Designing a nanobody against an Acinetobacter initiator Rep protein

How can a binder cover greasy side chains without stranding the polar groups beside them? That is the problem at this site on an Acinetobacter initiator Rep protein domain-containing protein, where leucines and aromatic rings lie among acids, amides and the backbone of a strand. Every structure and outcome here is computed, and none is measured.

Target sequence: MHSFSVKELDQLIENDLKEKKKSSKLLIGYKLFNDLMNDPKFYAEVTDSALSATKRKYKNLKIKITTDKYQLHFE

Starting nanobody: QVQLQESGGGLVQAGGSLRLSCAASGRGSNFPNMGWFRQAPGKEREFVAAISWSGSSIKYVDSVKGRFTISRDNSKNTVYLEMNSLKPEDTAVYYCGANHRVTDPIYRQALYDYWGQGTQVTVSS

Here is the predicted structure of the unmutated complex.
């Protein structure tokens, strides 16, 4: 089983930025979020952006953690 | 809204080849996984092939292994199905599907949130 990487996430985000109707939010399932937090770059950026008590961002997308374990959805 | 648009279907003789395309458009159309399903008359829709964003995870139903190749061009938000050595039993409406999940394997139709309208593939003997 191949696990999803932060490198793959960055590629999806780059492709989303090229869309005419770019997204403002990234819905991430709770298990996927935990996996991504093992990456030092993702962890650092997300925790740095958490200066707002309940807000997290990654590459300027607002993160919403969801109950659909491995969801990855641009909104 | 998200739209999936299939193309490339048609009539071909056994042993022939076809290339199907599915273009995704609309906000949120960058899908971690995309795939192909097919439905022959009087049968349930069945899984054919699926591919992850990077191409690192690819799955085929056993009956098409070695004959069909799934690929994607992420710059065009398009997934392809190259179908070679076609047989009459490959005759079906082929549907493109997509979901917002990063789990492998993705054989189950119920995991797919978006579908195209389908394109007819007819293989004559």

Residues are numbered sequentially along each chain, not by an antibody scheme. Mutations are always in the nanobody, and each variant is built on and compared with the current lead. At first that is the starting design, which has no reliably modelled binding mode.

1. Q: What does H100N in CDR3 do?

A: It is expected to help, and becomes the current lead. A credible complex appears, with Asn100 pairing backbone to backbone with target Leu72 while resting against and hydrogen-bonding to target His73. Without a dependable starting structure, the reason for the amide's advantage is unclear.

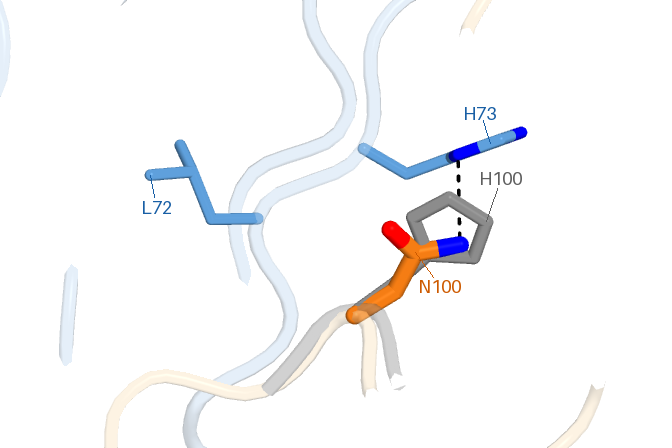
H100N beside target Leu72 and His73, with the old side chain gray, the new one orange and target residues blue. Each close-up shows one of several predicted models, with close polar atoms joined by dashes; only those that persist from model to model count as bonds in the text.

2. Q: How do F31V in CDR1 and R101L in CDR3 fare together?

A: They are predicted to diminish binding sharply and are dropped. Phe31 only grazes target Leu12, whereas Arg101 lies against target Tyr70 and forms a salt bridge with target Asp68. No convincing complex remains. Leucine cannot supply that charge pair, a plausible cause, although F31V may contribute.

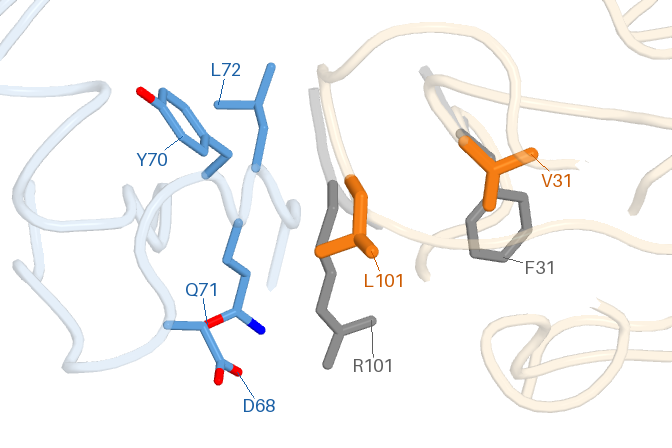
R101L and F31V, with target Asp68, Tyr70, Gln71 and Leu72.

3. Q: What follows from V102G in CDR3?

A: This mutation is expected to hurt and is not kept. Val102 nestles against target Phe4, Leu32 and Leu72, and its backbone bonds to that of target Tyr70. With glycine the placement becomes uncertain, probably because the hydrophobic patch loses its cover and the loop gains flexibility.

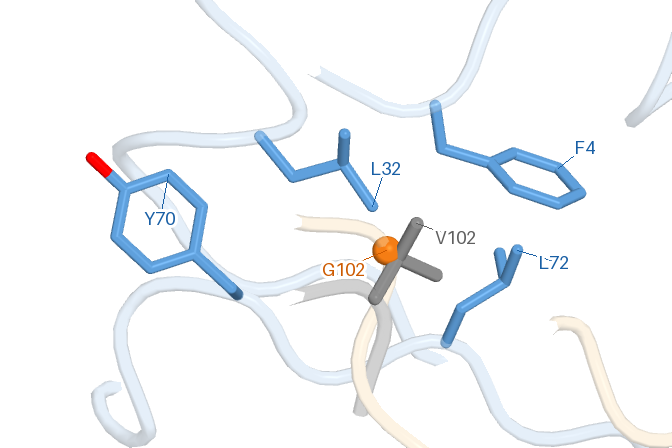
V102G with target Phe4, Leu32, Tyr70 and Leu72.

4. Q: What happens with N100I and Y114V, both in CDR3?

A: The pair is predicted to destabilize the complex, so the current lead stays. Asn100 hydrogen-bonds to target His73, which Tyr114 just brushes; the variant has no dependable binding mode. Isoleucine's lack of a polar group may matter, but neither mutation is isolated.

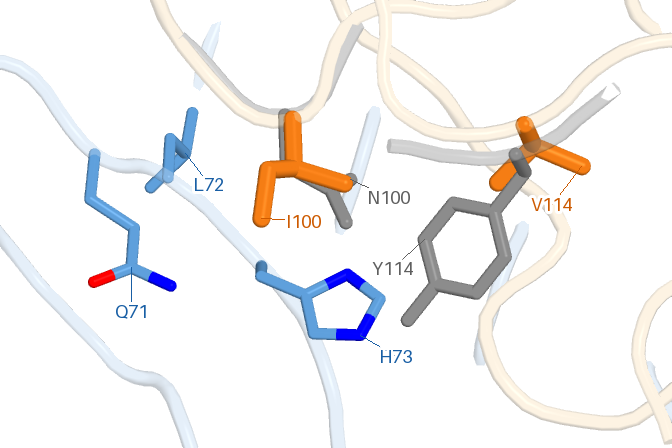
N100I and Y114V near target Gln71, Leu72 and His73.

5. Q: How does the design respond to N30S in CDR1 and W53F in CDR2?

A: Binding is predicted to get a boost, and both are carried forward. Asn30 hydrogen-bonds to target Asn15 and Asp16. The shorter Ser30 trades the Asp16 bond for one to the target's Leu12 backbone, still lying against target Asp16 and Phe74. Phe53 keeps tryptophan's contacts with target Leu12 and Asn15 and adds Gln11. Smaller side chains may seat better on this helix, though the credit cannot be divided.

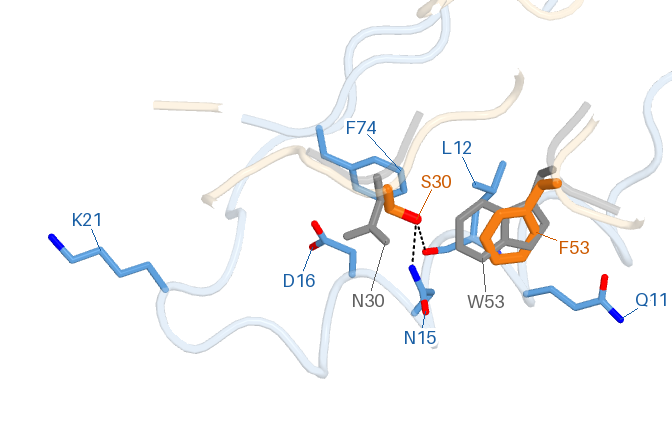
N30S and W53F with target Gln11, Leu12, Asn15, Asp16 and Phe74.

6. Q: What comes of P32E in CDR1 with Y114F in CDR3?

A: They are expected to hurt badly and are discarded. Pro32 lightly touches target Leu12 and Leu72, and Tyr114 skims target His73. The variant cannot be placed reliably, perhaps because a carboxylate is costly to bury beside leucines, although the lost tyrosine hydroxyl could also count.

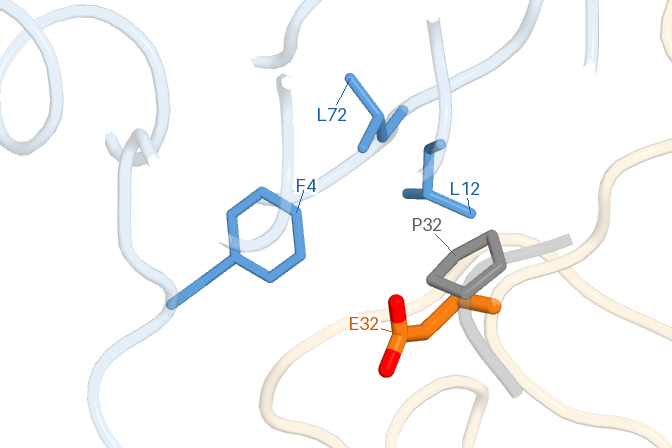
P32E beside target Phe4, Leu12 and Leu72.

7. Q: What about P32V alone?

A: It is predicted to diminish binding and is set aside. Val32 sits more firmly on target Leu72 than proline does. Nearby, nanobody Ser30 gives up its bond to the target's Leu12 backbone and gains one to target Glu19. These mixed changes do not clearly explain the decline.

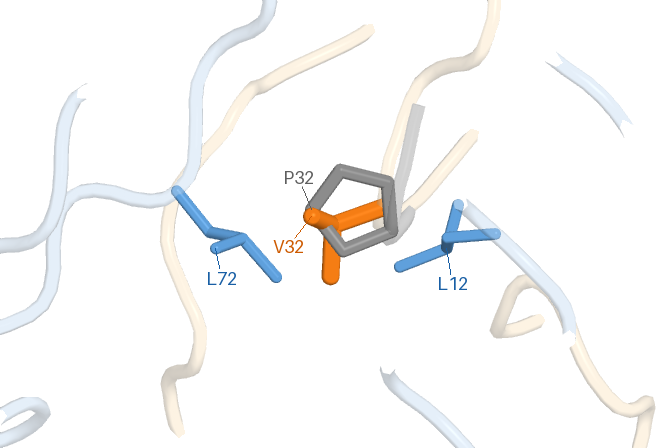
P32V with target Leu12 and Leu72.

8. Q: How does P32L in CDR1 combine with D104A in CDR3?

A: Strong destabilization of the complex is predicted, and neither is kept. Pro32 barely reaches the target's leucines, and Asp104 only grazes target Met1 and His2. Such faint contacts do little to explain why no credible complex survives; an altered loop shape is one possibility.

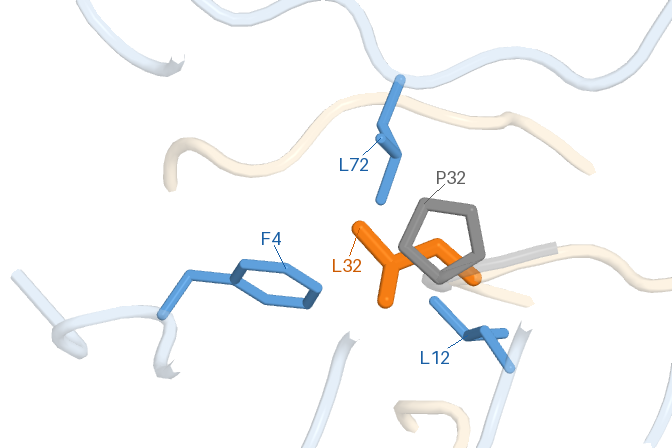
P32L near target Phe4, Leu12 and Leu72.

9. Q: What is the effect of S30E and F31Y in CDR1?

A: This variant is expected to hurt greatly and is abandoned. Ser30 fits against target Asp16 and bonds to target Asn15, while Phe31 skims target Leu12. The binding mode dissolves into uncertainty. Glutamate may be repelled by target Asp16 and Glu19, though the added tyrosine hydroxyl is not cleared of blame.

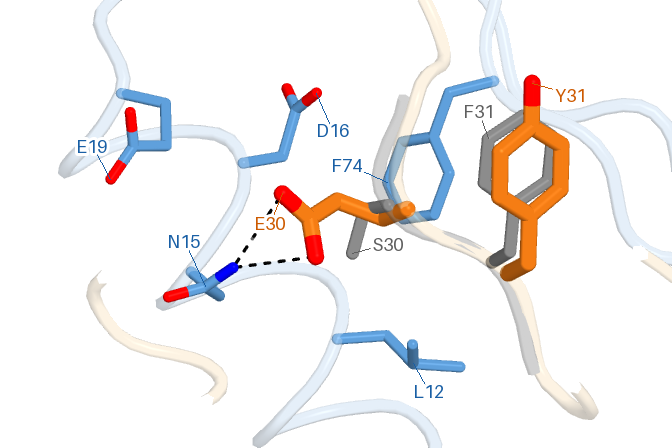
S30E and F31Y with target Leu12, Asn15, Asp16, Glu19 and Phe74.

10. Q: What does F53R in CDR2 do?

A: It is predicted to diminish binding severely, so phenylalanine stays. The ring lies across target Gln11, Leu12 and Asn15, whereas arginine yields no trustworthy complex. Despite the acids nearby, this spot seems to suit a flat nonpolar surface better than a flexible cation.

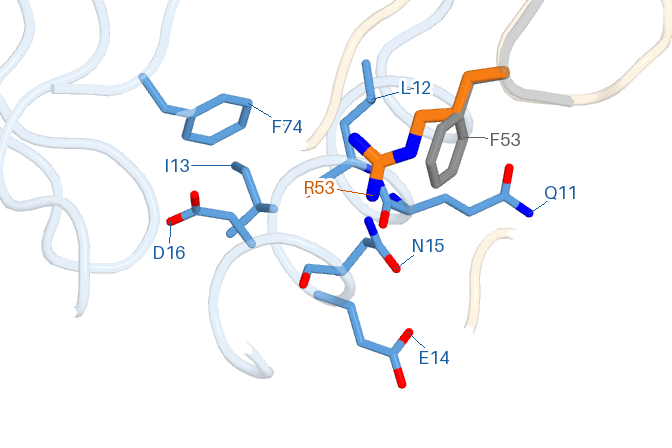
F53R, laid onto the earlier design's pose, with target Gln11, Leu12, Asn15 and Asp16.

11. Q: How do P32Y in CDR1 and T103I in CDR3 perform?

A: Together they are expected to hurt and are dropped. Tyr32 reaches beyond proline to target Phe4, presses on target Leu12 and hydrogen-bonds to target Glu8. Ile103 keeps threonine's contact with target Tyr70 and adds His2. However, nanobody Ser30 slips off target Phe74, and nanobody Arg101 off target Tyr70, suggesting that the added bulk displaces its neighbors.

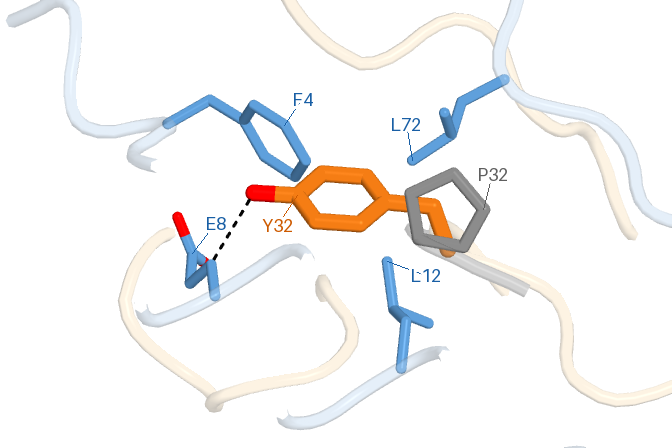
P32Y with target Phe4, Glu8, Leu12 and Leu72.

12. Q: What results from P32I in CDR1, F53W in CDR2 and L111S in CDR3?

A: The trio is predicted to destabilize the complex greatly and is not adopted. Pro32 and Phe53 both meet target Leu12, while Leu111 has no lasting target contact. The variant lacks a reliable placement. Two enlarged residues might crowd Leu12, but tryptophan is accommodated in an earlier lead and cannot be singled out.

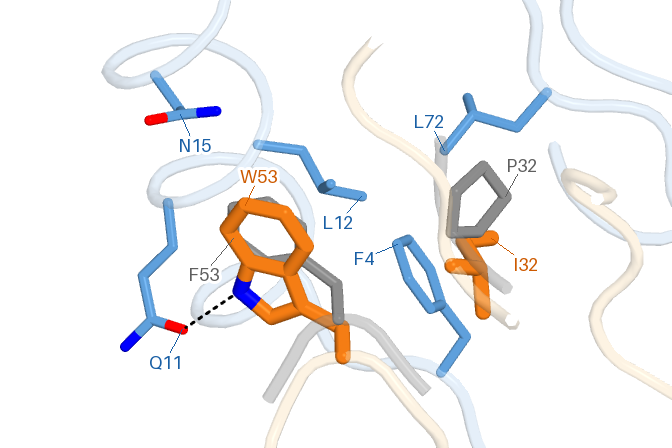
F53W and P32I with target Phe4, Gln11, Leu12, Asn15 and Leu72.

13. Q: What happens with G28S in CDR1 and S56T in CDR2?

A: They are predicted to diminish binding, leaving the current lead in place. Gly28 only skirts the target, whereas Ser28 rests on target Phe74 and bonds to its backbone and to target Glu19. Thr56, like serine, scarcely meets target His2 and Glu8. Nanobody Arg27 loses contact with target Ser23 and Glu75, so CDR1 may be shifting, but the cause is unsettled.

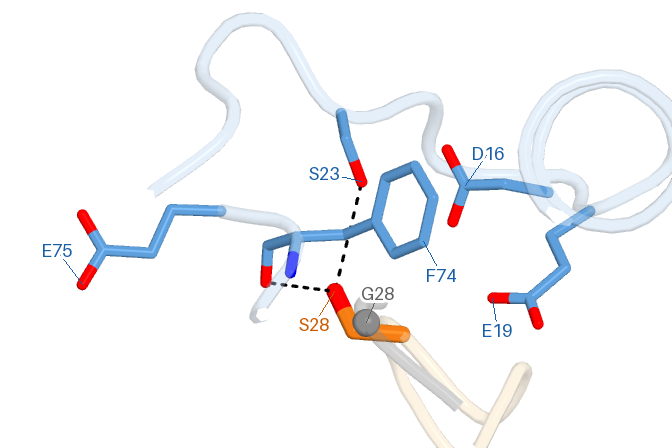
G28S near target Asp16, Glu19, Ser23, Phe74 and Glu75.

14. Q: How does P32I in CDR1 fare alongside D104L in CDR3?

A: The combination is expected to hurt heavily and is discarded. Light contacts, from Pro32 to target Leu12 and Leu72 and from Asp104 to target Met1 and His2, give way to an undefined binding mode. Both P32I variants fare poorly, which casts suspicion on isoleucine without isolating it.

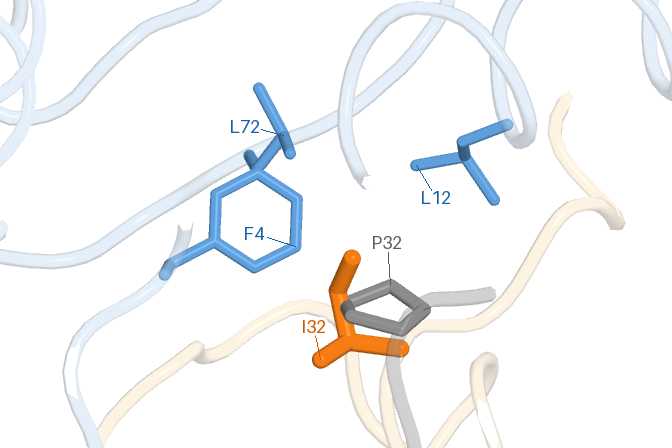
P32I beside target Phe4, Leu12 and Leu72.

15. Q: What do S30K in CDR1, S54Q in CDR2 and N100T in CDR3 achieve?

A: Destabilization of the complex is predicted, and none is kept. Lys30 gains a salt bridge to target Glu19 but lacks serine's bond to the target's Leu12 backbone. Gln54 exchanges a hydrogen bond to target Glu8 for one to Gln11. Thr100 retains backbone pairing with target Leu72 but loses the bond to target His73, which nanobody Tyr114 picks up. The new interactions apparently do not repay the old ones.

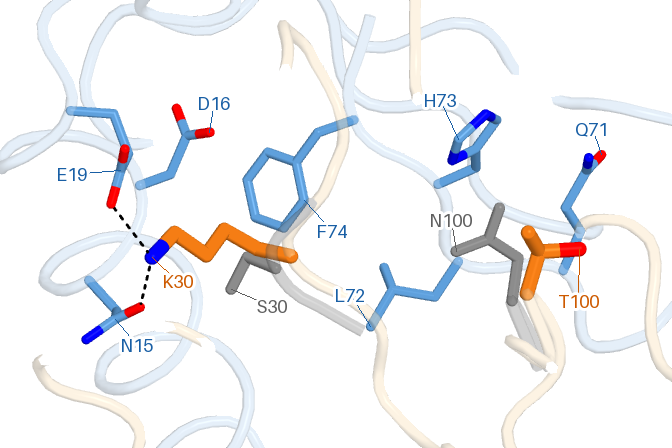
S30K and N100T with target Asn15, Asp16, Glu19, Leu72, His73 and Phe74.

16. Q: What comes of P32V in CDR1 with N100H and A110S in CDR3?

A: This set is predicted to stabilize the complex and becomes the current lead. Val32 firms up proline's contact with target Leu72, His100 preserves asparagine's bonds to target Leu72 and His73, and position 110 stays out of steady contact. Nanobody Ser30 swaps its bond to the target's Leu12 backbone for one to Asp16. Valine alone is unfavorable, and histidine trails asparagine in the starting design, so context evidently matters.

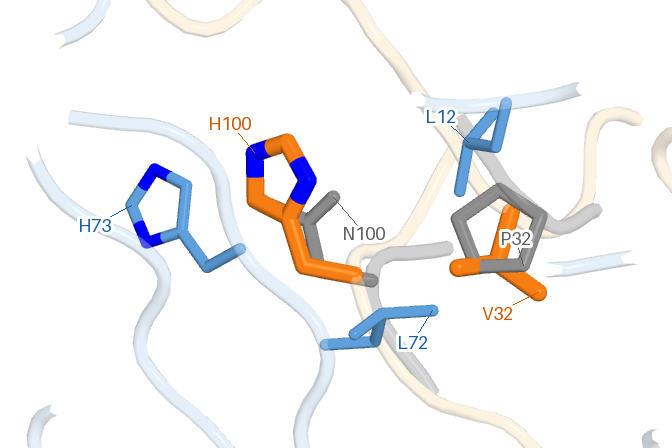
N100H and P32V with target Leu12, Leu72 and His73.

17. Q: What is the effect of S57V in CDR2 and P105E in CDR3?

A: They are expected to help, and both are kept. Neither position touches the target consistently, before or after, although nanobody Ser56 now settles against target His2. The benefit may come indirectly through loop shape; the contacts do not establish a cause.

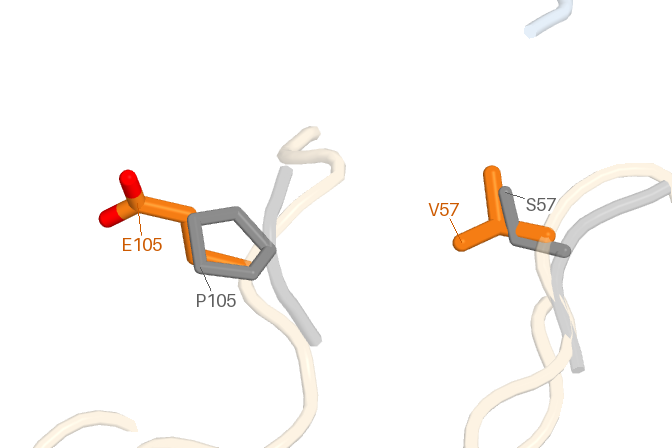
S57V and P105E, with no target residue close enough to be drawn.

Variant 17 is the best overall. It has a confidently modelled interface and is predicted to bind far better than the start, carrying N30S, P32V, W53F, S57V, P105E and A110S, with position 100 back to histidine.

Final nanobody: QVQLQESGGGLVQAGGSLRLSCAASGRGSSFVNMGWFRQAPGKEREFVAAISFSGSVIKYVDSVKGRFTISRDNSKNTVYLEMNSLKPEDTAVYYCGANHRVTDEIYRQSLYDYWGQGTQVTVSS

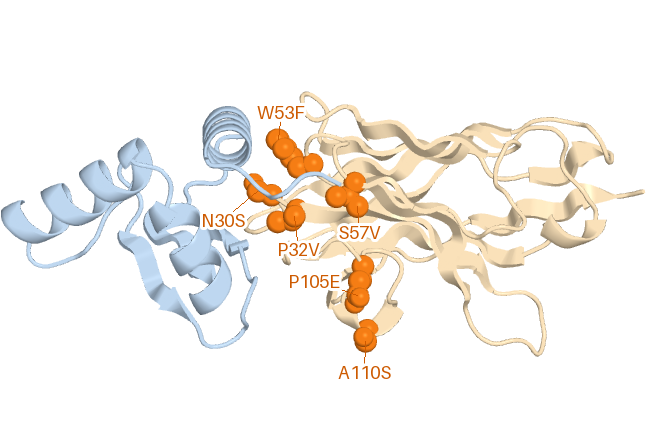
The whole final complex, with the target pale blue, the nanobody pale orange and side chains that differ from the start as orange spheres.

What does this target want? The predictions favor a CDR3 whose backbone pairs with target Tyr70 and Leu72. Along it, they favor histidine or asparagine at 100 to hydrogen-bond with target His73, arginine at 101 opposite target Asp68, and hydrophobic valine at 102 against target Phe4, Leu32 and Leu72. In CDR2, they favor phenylalanine at 53 over target Leu12, with serines at 54 and 56 bonding to target Glu8. In CDR1, they favor small polar residues at 29 and 30, bonding to target Lys21 and, from 30, Asp16. Position 32 suits a compact nonpolar residue near target Leu72: proline or, in the right context, valine.

The clearest things to avoid are glycine at 102 and arginine at 53. On evidence from combined mutations, the predictions also discourage long charged residues at 30, bulky or acidic ones at 32, and replacing Phe31, Arg101 or Asp104. Extra contacts alone do not guarantee better predicted binding.